User: The target is TsaE, a tRNA threonylcarbamoyladenosine biosynthesis protein from Rhodopirellula.

Target sequence: MNLVTLDQVDLKTLARLADAFVREPIAFPVCFAVTGTLGAGKTRWAQELARAMGLDASEVTSPTFTLLRTYHAQHHTLHHVDAYRVGDEDEWWELGLEECYQEPNAWTVIEWADRFAEAMPPDAIWMQIDIQADLPDSGTREIRFRCEDPERWNWVERVLQSLRSTE

Starting nanobody, numbered sequentially along the chain: EVQLAESGGGLVEPGGSLRLSCAASGRDISDIRMGWGRQAPGKQRELVATINNFGNTNYVDSVKGRFTISRDNAKNTVYLQMNSLKPEDTAVYYCNAKEPITPSLSEDSWGQGTQVTVSS

Predicted complex (target, then binder):
């Protein structure tokens, strides 16, 4: 079972997660399929990854009507997708994400990914971000990672281990 | 299954300080969110301070700035430093562990409690 839950994640810890993911060496493309309640932090994850890649995080906003925005960092390409306004599966395929996903340094973040769950790459890392239920006023989140691909899952585990060990 | 043993409670004057300790056994707490709850007479138990396995702390407004939670994973122990105590802080204080049962499910474990009384 490739699933882990993180409790009481604040913005500082979210930033540390993004730093750790970007720093840990890998040789495959990455898709984060992001779900969770409205306002829980789906766009913030894309912003923290962008910052960790050396992009200006303030320029990363949810692509509400454009559906897909691409950012080019020194060592990464970041594709940011908002599936909320995608009308159907034909519109999804017209985004061309399969071609974008071919490069090892290409990372894709898909907000509202559960709307097209069957269209997600089989190696997607699912990331559910919710308000911390037993600490609702704390500003913290419960974050659940799951992934069926063993190689991506091993990477997730290494990243999480690195945070517990403290850099 | 974790066992939690609180100590350090007692009688203190308003404005005083106490330090509570929680010794955990039966399980390593280094990957567990820990906390302190309190229950005043006639009230429901409330979490007042929590600390996750990354060191992030959270406090309810009524104790923010006065209480500090900390952990010493090498000793499998959690502390609550309580400063500027008020009569309203009088309660039984319980150590809390959010113990993982499965990767997706956790349950609260609680100690037996230690009495804190703030009175002139």
């Amino acid at each position: 079972m490739n699933l882990v839950t993180l409790d009481q994640v604040d913005l500082k810890t979210l930033a540390r997660l993004a730093d750790a993911f970007v720093r840990e060496p890998i040789a495959f493309p990455v898709c984060f399929a992001v779900t969770g309640t409205l306002g829980a932090g789906k766009t913030r994850w894309a912003q923290e990854l962008a910052r960790a890649m050396g992009l200006d995080a303030s320029e990363v906003t949810s692509p509400t009507f454009t559906l897909l925005r691409t950012y080019h960092a020194q060592h990464h390409t970041l594709h940011h997708v908002d599936a909320y306004r995608v009308g159907d599966e034909d519109e999804w395929w017209e985004l061309g994400l399969e071609e974008c996903y071919q490069e090892p340094n290409a990372w894709t973040v898909i907000e509202w990914a559960d709307r097209f769950a069957e269209a997600m790459p089989p190696d997607a890392i699912w990331m559910q971000i919710d308000i911390q239920a037993d600490l609702p006023d704390s500003g913290t989140r419960e974050i659940r990672f799951r992934c069926e691909d063993p190689e991506r899952w091993n990477w997730v585990e290494r990243v999480l281990q690195s945070l517990r060990s403290t850099e | 299954e974790v066992q939690l043993a609180e100590s350090g409670g007692g009688l203190v004057e308003p404005g005083g300080s106490l330090r509570l300790s929680c010794a955990a056994s039966g399980r390593d707490i280094s990957d567990i969110r820990m906390g302190w709850g309190r229950q005043a007479p006639g009230k429901q138990r409330e979490l007042v301070a929590t600390i996750n396995n990354f060191g992030n702390t959270n406090y309810v407004d009524s104790v923010k700035g006065r209480f500090t939670i900390s952990r010493d994973n090498a000793k499998n122990t959690v502390y609550l430093q309580m400063n500027s105590l008020k009569p309203e802080d009088t309660a039984v204080y319980y150590c809390n562990a959010k113990e993982p049962i499965t990767p997706s499910l956790s349950e609260d474990s609680w100690g037996q409690g230690t009495q804190v009384t703030v009175s002139s």

Every structure here, and every rise, fall or lack of change in affinity, is computed rather than measured.

What happens with the binder's lysine 98 to leucine and serine 104 to tyrosine?

Reply: Lys98 forms salt bridges with the target's Asp7 and Asp134, while Ser104 rests on Leu3 and hydrogen-bonds to Arg144 through its backbone. Predicted affinity is far lower, and no reliable binding pose emerges. Losing the positive charge beside those aspartates may be costly, though tyrosine's bulk could also contribute.

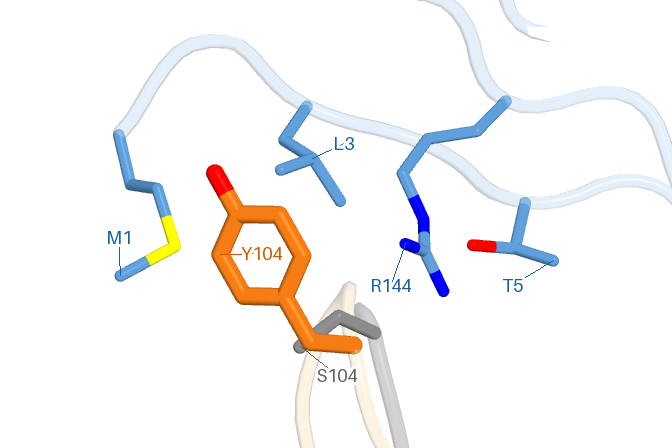
Serine 104 to tyrosine, overlaid on the starting pose near Leu3 and Arg144, with the old side chain gray, the new one orange and target residues blue. The close-ups each come from a single predicted structure, whose polar contacts are dashed; the text goes by what most predictions agree on, which may be fewer bonds.

User: What about asparagine 56 to arginine, proline 103 to isoleucine and serine 104 to threonine?

Reply: Asn56 hydrogen-bonds to the target's Gln8 and touches Asp10. Pro103 lies against Met1 and Leu3 with a backbone bond to Thr5, and Ser104 meets Leu3 and Arg144. This mutant has much lower predicted affinity and cannot be placed with confidence, so the individual effects remain unknown.

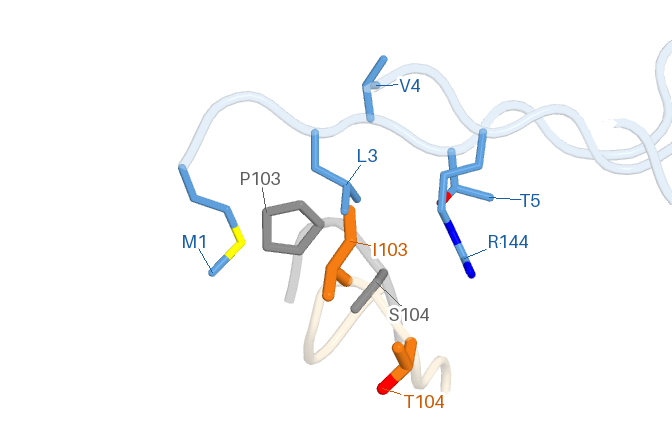
Proline 103 to isoleucine and serine 104 to threonine, overlaid on the starting pose near Met1, Leu3, Thr5 and Arg144.

User: And phenylalanine 54 to isoleucine?

Reply: Phe54, in CDR2, sits against the target's Leu6, Thr13 and Leu163. Predicted affinity is higher, making this mutant the incumbent. Ile54 keeps both leucines and exchanges Thr13 for Arg164. The binder's Arg33 gains a salt bridge to Asp7 and Ser30 a backbone bond to Arg164, while Asp31 loses its salt bridge to Arg164. A smaller hydrophobic side chain may let the binder settle more favorably.

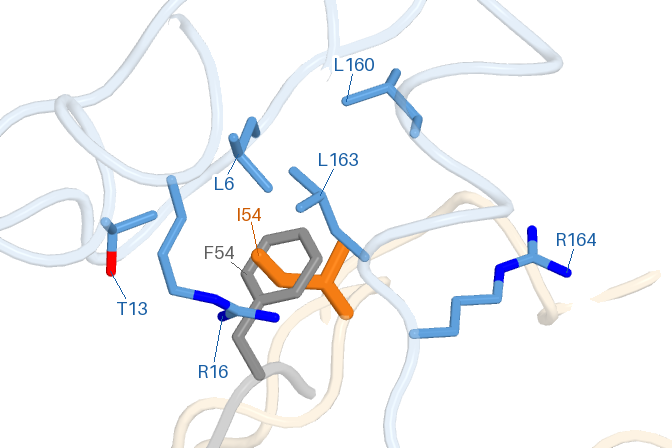
Phenylalanine 54 to isoleucine among Leu6, Thr13, Leu163 and Arg164.

User: How about isoleucine 54 to valine with serine 104 to alanine?

Reply: Ile54 contacts the target's Leu6, Leu163 and Arg164, whereas Ser104 now only grazes Gln128 and Arg144. The pair gives far lower predicted affinity and no dependable pose. Valine may be too short to fill the space by the leucines, but its effect is not separated from alanine's.

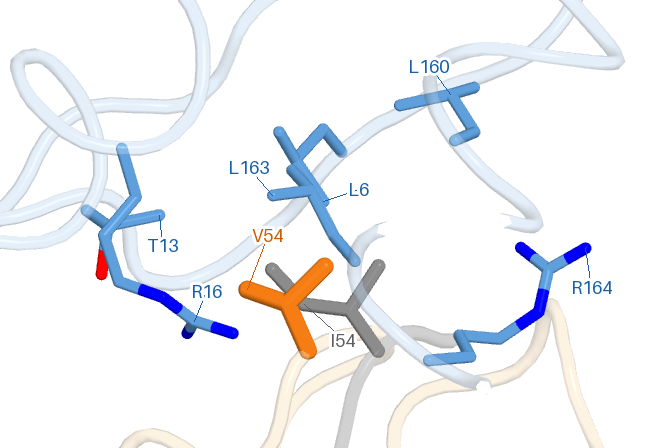
Isoleucine 54 to valine near Leu6, Leu163 and Arg164.

User: What do asparagine 58 to tyrosine and serine 104 to arginine do?

Reply: Asn58 touches the target's Leu135, and Ser104 skims Gln128 and Arg144. Predicted affinity is about the same, so the incumbent stays. Tyr58 lies against Leu135 and Ser138 and hydrogen-bonds to the Pro136 backbone, while Arg104 remains peripheral. The added contacts bring no evident gain.

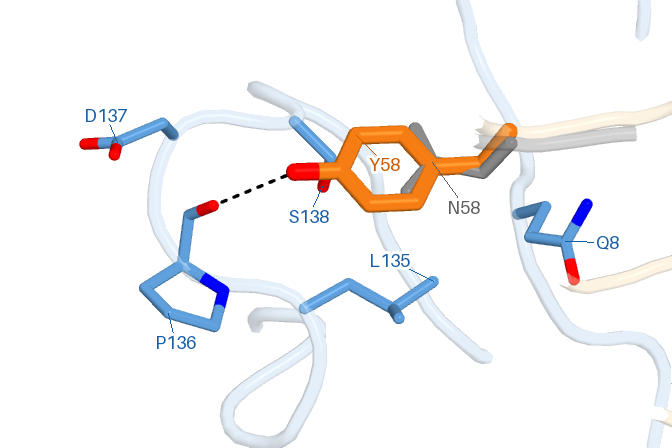
Asparagine 58 to tyrosine beside Leu135, Pro136 and Ser138.

User: What about aspartate 31 to phenylalanine?

Reply: Asp31, in CDR1, makes only glancing contact with the target's Val4, Thr5 and Arg164. With phenylalanine, predicted affinity is lower, and the substitution is set aside. The ring does pack against Val4 and the helix residues Glu157, Leu160 and Gln161, so contacts alone do not explain the loss.

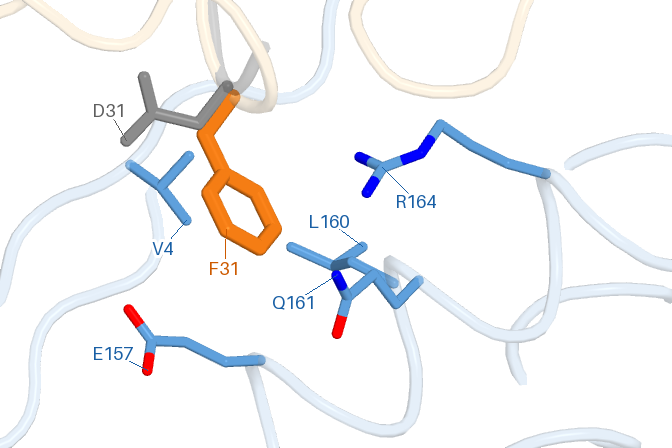
Aspartate 31 to phenylalanine near Val4, Glu157, Leu160 and Gln161.

User: And serine 104 to arginine by itself?

Reply: Ser104 sits at the fringe of the target's Gln128 and Arg144. Predicted affinity is essentially unchanged, and the incumbent holds. Arginine makes the same faint contacts, suggesting that it has room here but little to engage.

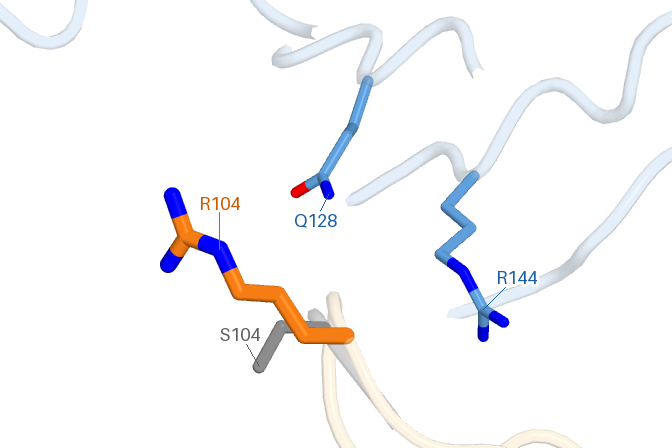
Serine 104 to arginine beside Gln128 and Arg144.

User: What happens with proline 103 to threonine?

Reply: In the incumbent, Pro103 of CDR3 rests against the target's Arg146. Predicted affinity is much lower. Thr103 has no lasting contact with the target, although the binder's Ile101 now reaches Arg144. Proline restricts the backbone, so it may hold this loop in a useful shape.

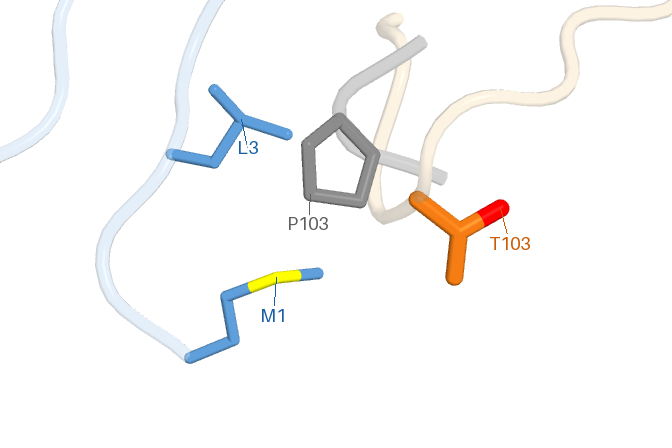
Proline 103 to threonine near Met1 and Leu3, with the earlier binder overlaid on the mutant's pose.

User: How about asparagine 52 to tryptophan?

Reply: Asn52 sits against the target's Asp7 and hydrogen-bonds to its backbone. The mutant's predicted affinity is far lower, with no trustworthy pose. Tryptophan is probably too large for a position so close to the target's main chain, and would struggle to reproduce that bond.

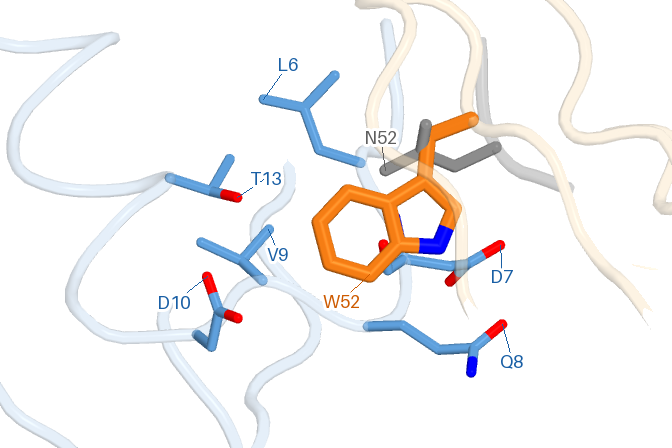
Asparagine 52 to tryptophan near Leu6, Asp7 and Gln8.

User: What about aspartate 31 to phenylalanine, asparagine 53 to valine and serine 104 to arginine?

Reply: Asp31 and Ser104 touch the target only lightly, and Asn53 makes a backbone hydrogen bond to its Arg164. Together the substitutions give higher predicted affinity, and all pass into the new incumbent.

Val53 keeps the backbone bond and adds packing against Val4 and Leu6. Phe31 again meets Val4, Glu157, Leu160 and Gln161, Ile54 reaches Leu160, and Arg104 stays marginal. The binder's Thr50 loses its hydrogen bond to Gln8. Since Phe31 alone is unfavorable and Arg104 alone is neutral, Val53 may complete a hydrophobic cluster with Phe31 and Ile54, though no mutant tests it alone.

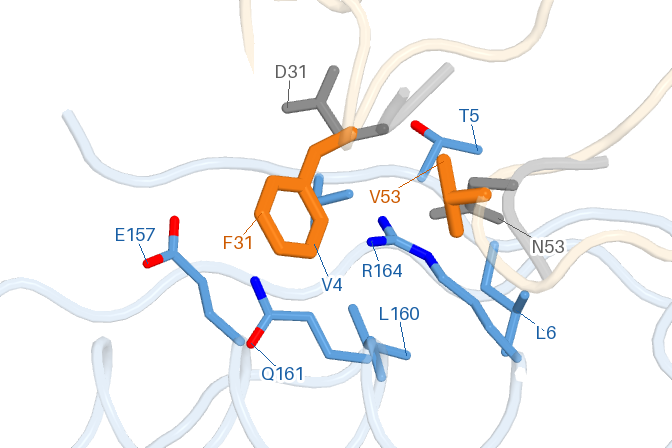
Aspartate 31 to phenylalanine and asparagine 53 to valine among Val4, Leu6, Leu160 and Arg164.

User: And phenylalanine 31 to leucine, isoleucine 54 to glycine and threonine 102 to valine?

Reply: Phe31 covers the target's Val4 and the helix around Leu160, Ile54 contacts Leu6, Leu160 and Leu163, and Thr102 brushes Leu3 and Arg144. Predicted affinity ends up far lower, and the pose is uncertain. Shrinking one hydrophobic side chain and removing another plausibly hollows out the cluster, but no single substitution can be blamed.

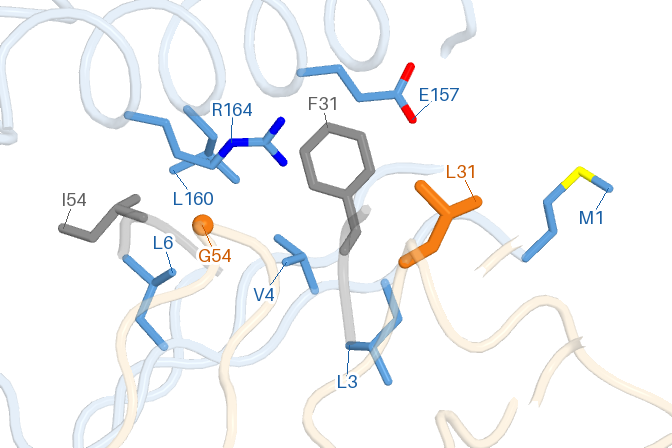
Phenylalanine 31 to leucine and isoleucine 54 to glycine near Val4, Leu6, Glu157 and Leu160.

User: What does isoleucine 101 to leucine do?

Reply: Ile101 has only slight contact with the target's Leu3. There is little change in predicted affinity, so isoleucine stays. Leucine is just as loosely engaged, which probably explains why the difference in branching matters so little.

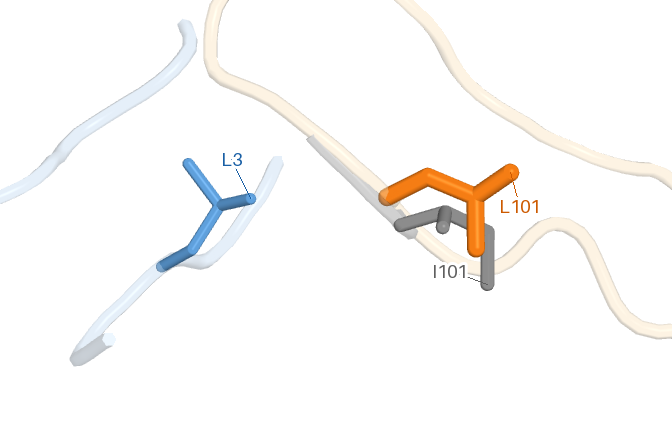
Isoleucine 101 to leucine beside Leu3.

User: How about isoleucine 54 to leucine, threonine 57 to serine and leucine 105 to proline?

Reply: Ile54 nestles among the target's Leu6, Leu160 and Leu163, Thr57 makes a backbone bond to Gln8, and Leu105 grazes Arg144. Here predicted affinity is lower. Leu54 meets the same leucines, Pro105 remains peripheral and the binder's Thr102 gains Leu3, but Ser57 loses the Gln8 bond. That loss could matter, as could leucine's shape or proline's rigidity.

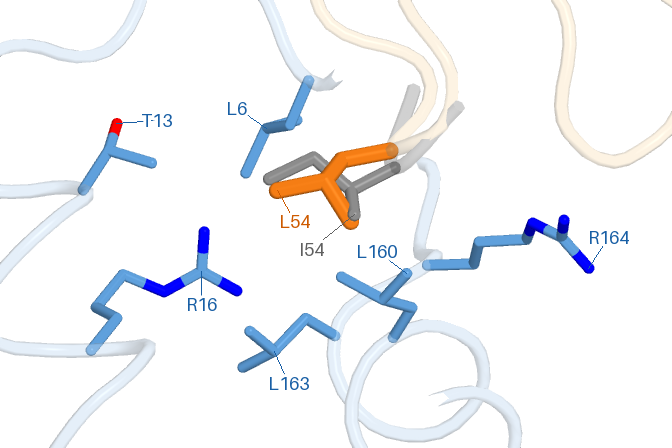
Isoleucine 54 to leucine among Leu6, Leu160 and Leu163.

User: What about phenylalanine 31 to isoleucine, isoleucine 54 to aspartate and serine 106 to leucine?

Reply: Phe31 and Ile54 cover the target's patch around Val4, Leu6, Leu160 and Leu163, while Ser106 lightly touches Thr5 and Arg144. Predicted affinity is much lower, and no convincing pose is found. Burying a carboxylate among leucines is a likely penalty, although the other substitutions may add to it.

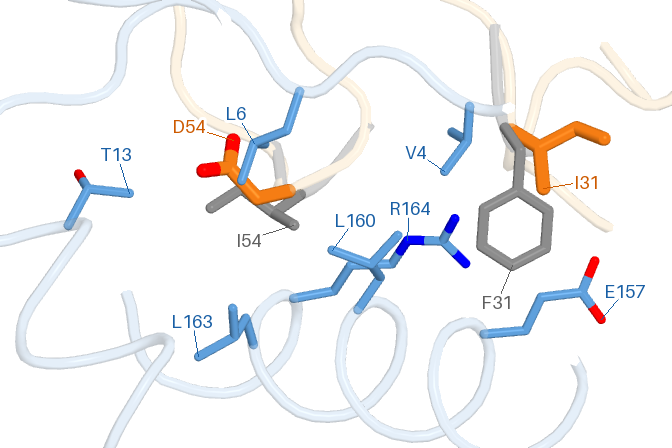
Isoleucine 54 to aspartate and phenylalanine 31 to isoleucine, overlaid on the incumbent's pose near Val4, Leu6, Leu160 and Leu163.

User: And asparagine 58 to tyrosine with threonine 102 to glycine?

Reply: Asn58 rests on the target's Leu135, and Thr102 just reaches Leu3 and Arg144. Predicted affinity is higher for this pair, which joins the incumbent. Tyr58 spans Gln8, Leu135 and Ser138. In CDR3, Gly102 and Leu105 make backbone bonds to Arg144, Pro103 makes one to Gln128, and Pro100 packs against Arg144. Glycine's flexibility may let the loop draw closer. Tyr58 brings no gain in its earlier pairing, but the different background leaves the credit unresolved.

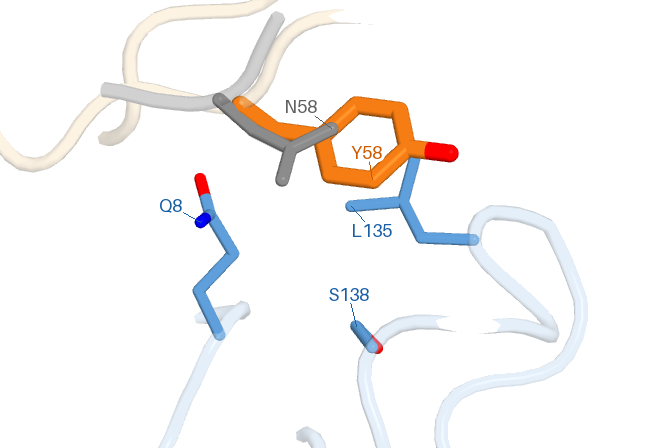
Asparagine 58 to tyrosine beside Gln8, Leu135 and Ser138.

User: What happens with arginine 33 to glutamate?

Reply: Arg33 forms salt bridges with the target's Asp7 and Asp134. Reversing the charge leaves predicted affinity far lower, and arginine is retained. Glu33 touches Thr5 and Asp7, putting like charges close together, so repulsion probably compounds the loss of the bridges. The binder's Thr50 regains its bond to Gln8, but Thr57 loses its own and Tyr58 leaves Ser138.

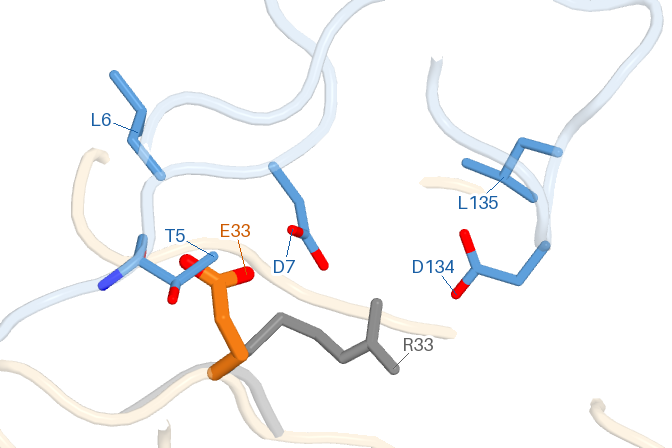
Arginine 33 to glutamate near Thr5, Asp7 and Asp134.

User: Which design is best overall?

Reply: It is the incumbent carrying Phe31, Val53, Ile54, Tyr58, Gly102 and Arg104. Its modelled interface is confident, and its predicted affinity is far higher than at the start.

Its sequence: EVQLAESGGGLVEPGGSLRLSCAASGRDISFIRMGWGRQAPGKQRELVATINVIGNTYYVDSVKGRFTISRDNAKNTVYLQMNSLKPEDTAVYYCNAKEPIGPRLSEDSWGQGTQVTVSS

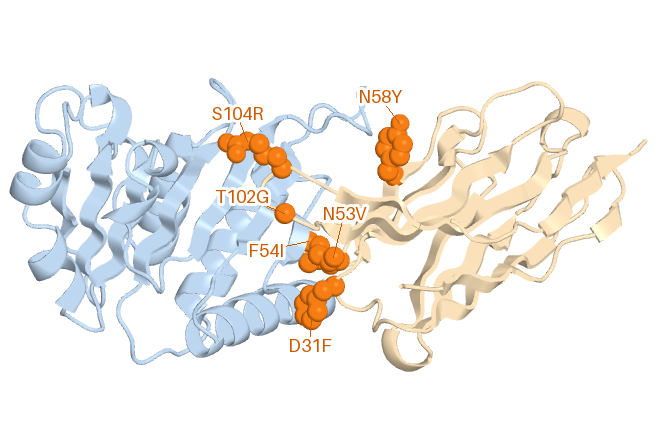
The whole final complex, with the target pale blue, the binder pale orange and side chains that differ from the start as orange spheres.

User: What does this target want from a binder?

Reply: The predictions favor hydrophobic cover for the target's Val4, Leu6, Leu160 and Leu163, supplied jointly by the binder's Phe31, Val53 and Ile54. They also favor positive charge facing Asp7 and Asp134, from Arg33 and probably Lys98. A compact polar Asn52 suits the Asp7 backbone, and Tyr58 fits along Gln8, Leu135 and Ser138. CDR3 appears best with Gly102 beside Pro103, presenting its backbone to Arg144 and Gln128. Leucine at 101 and arginine at 104 make little difference.

They argue against negative charge at 33, great bulk at 52, replacing Pro103 and adding Phe31 alone. Small or charged side chains at 54 also look unfavorable, though that evidence comes only from combined substitutions.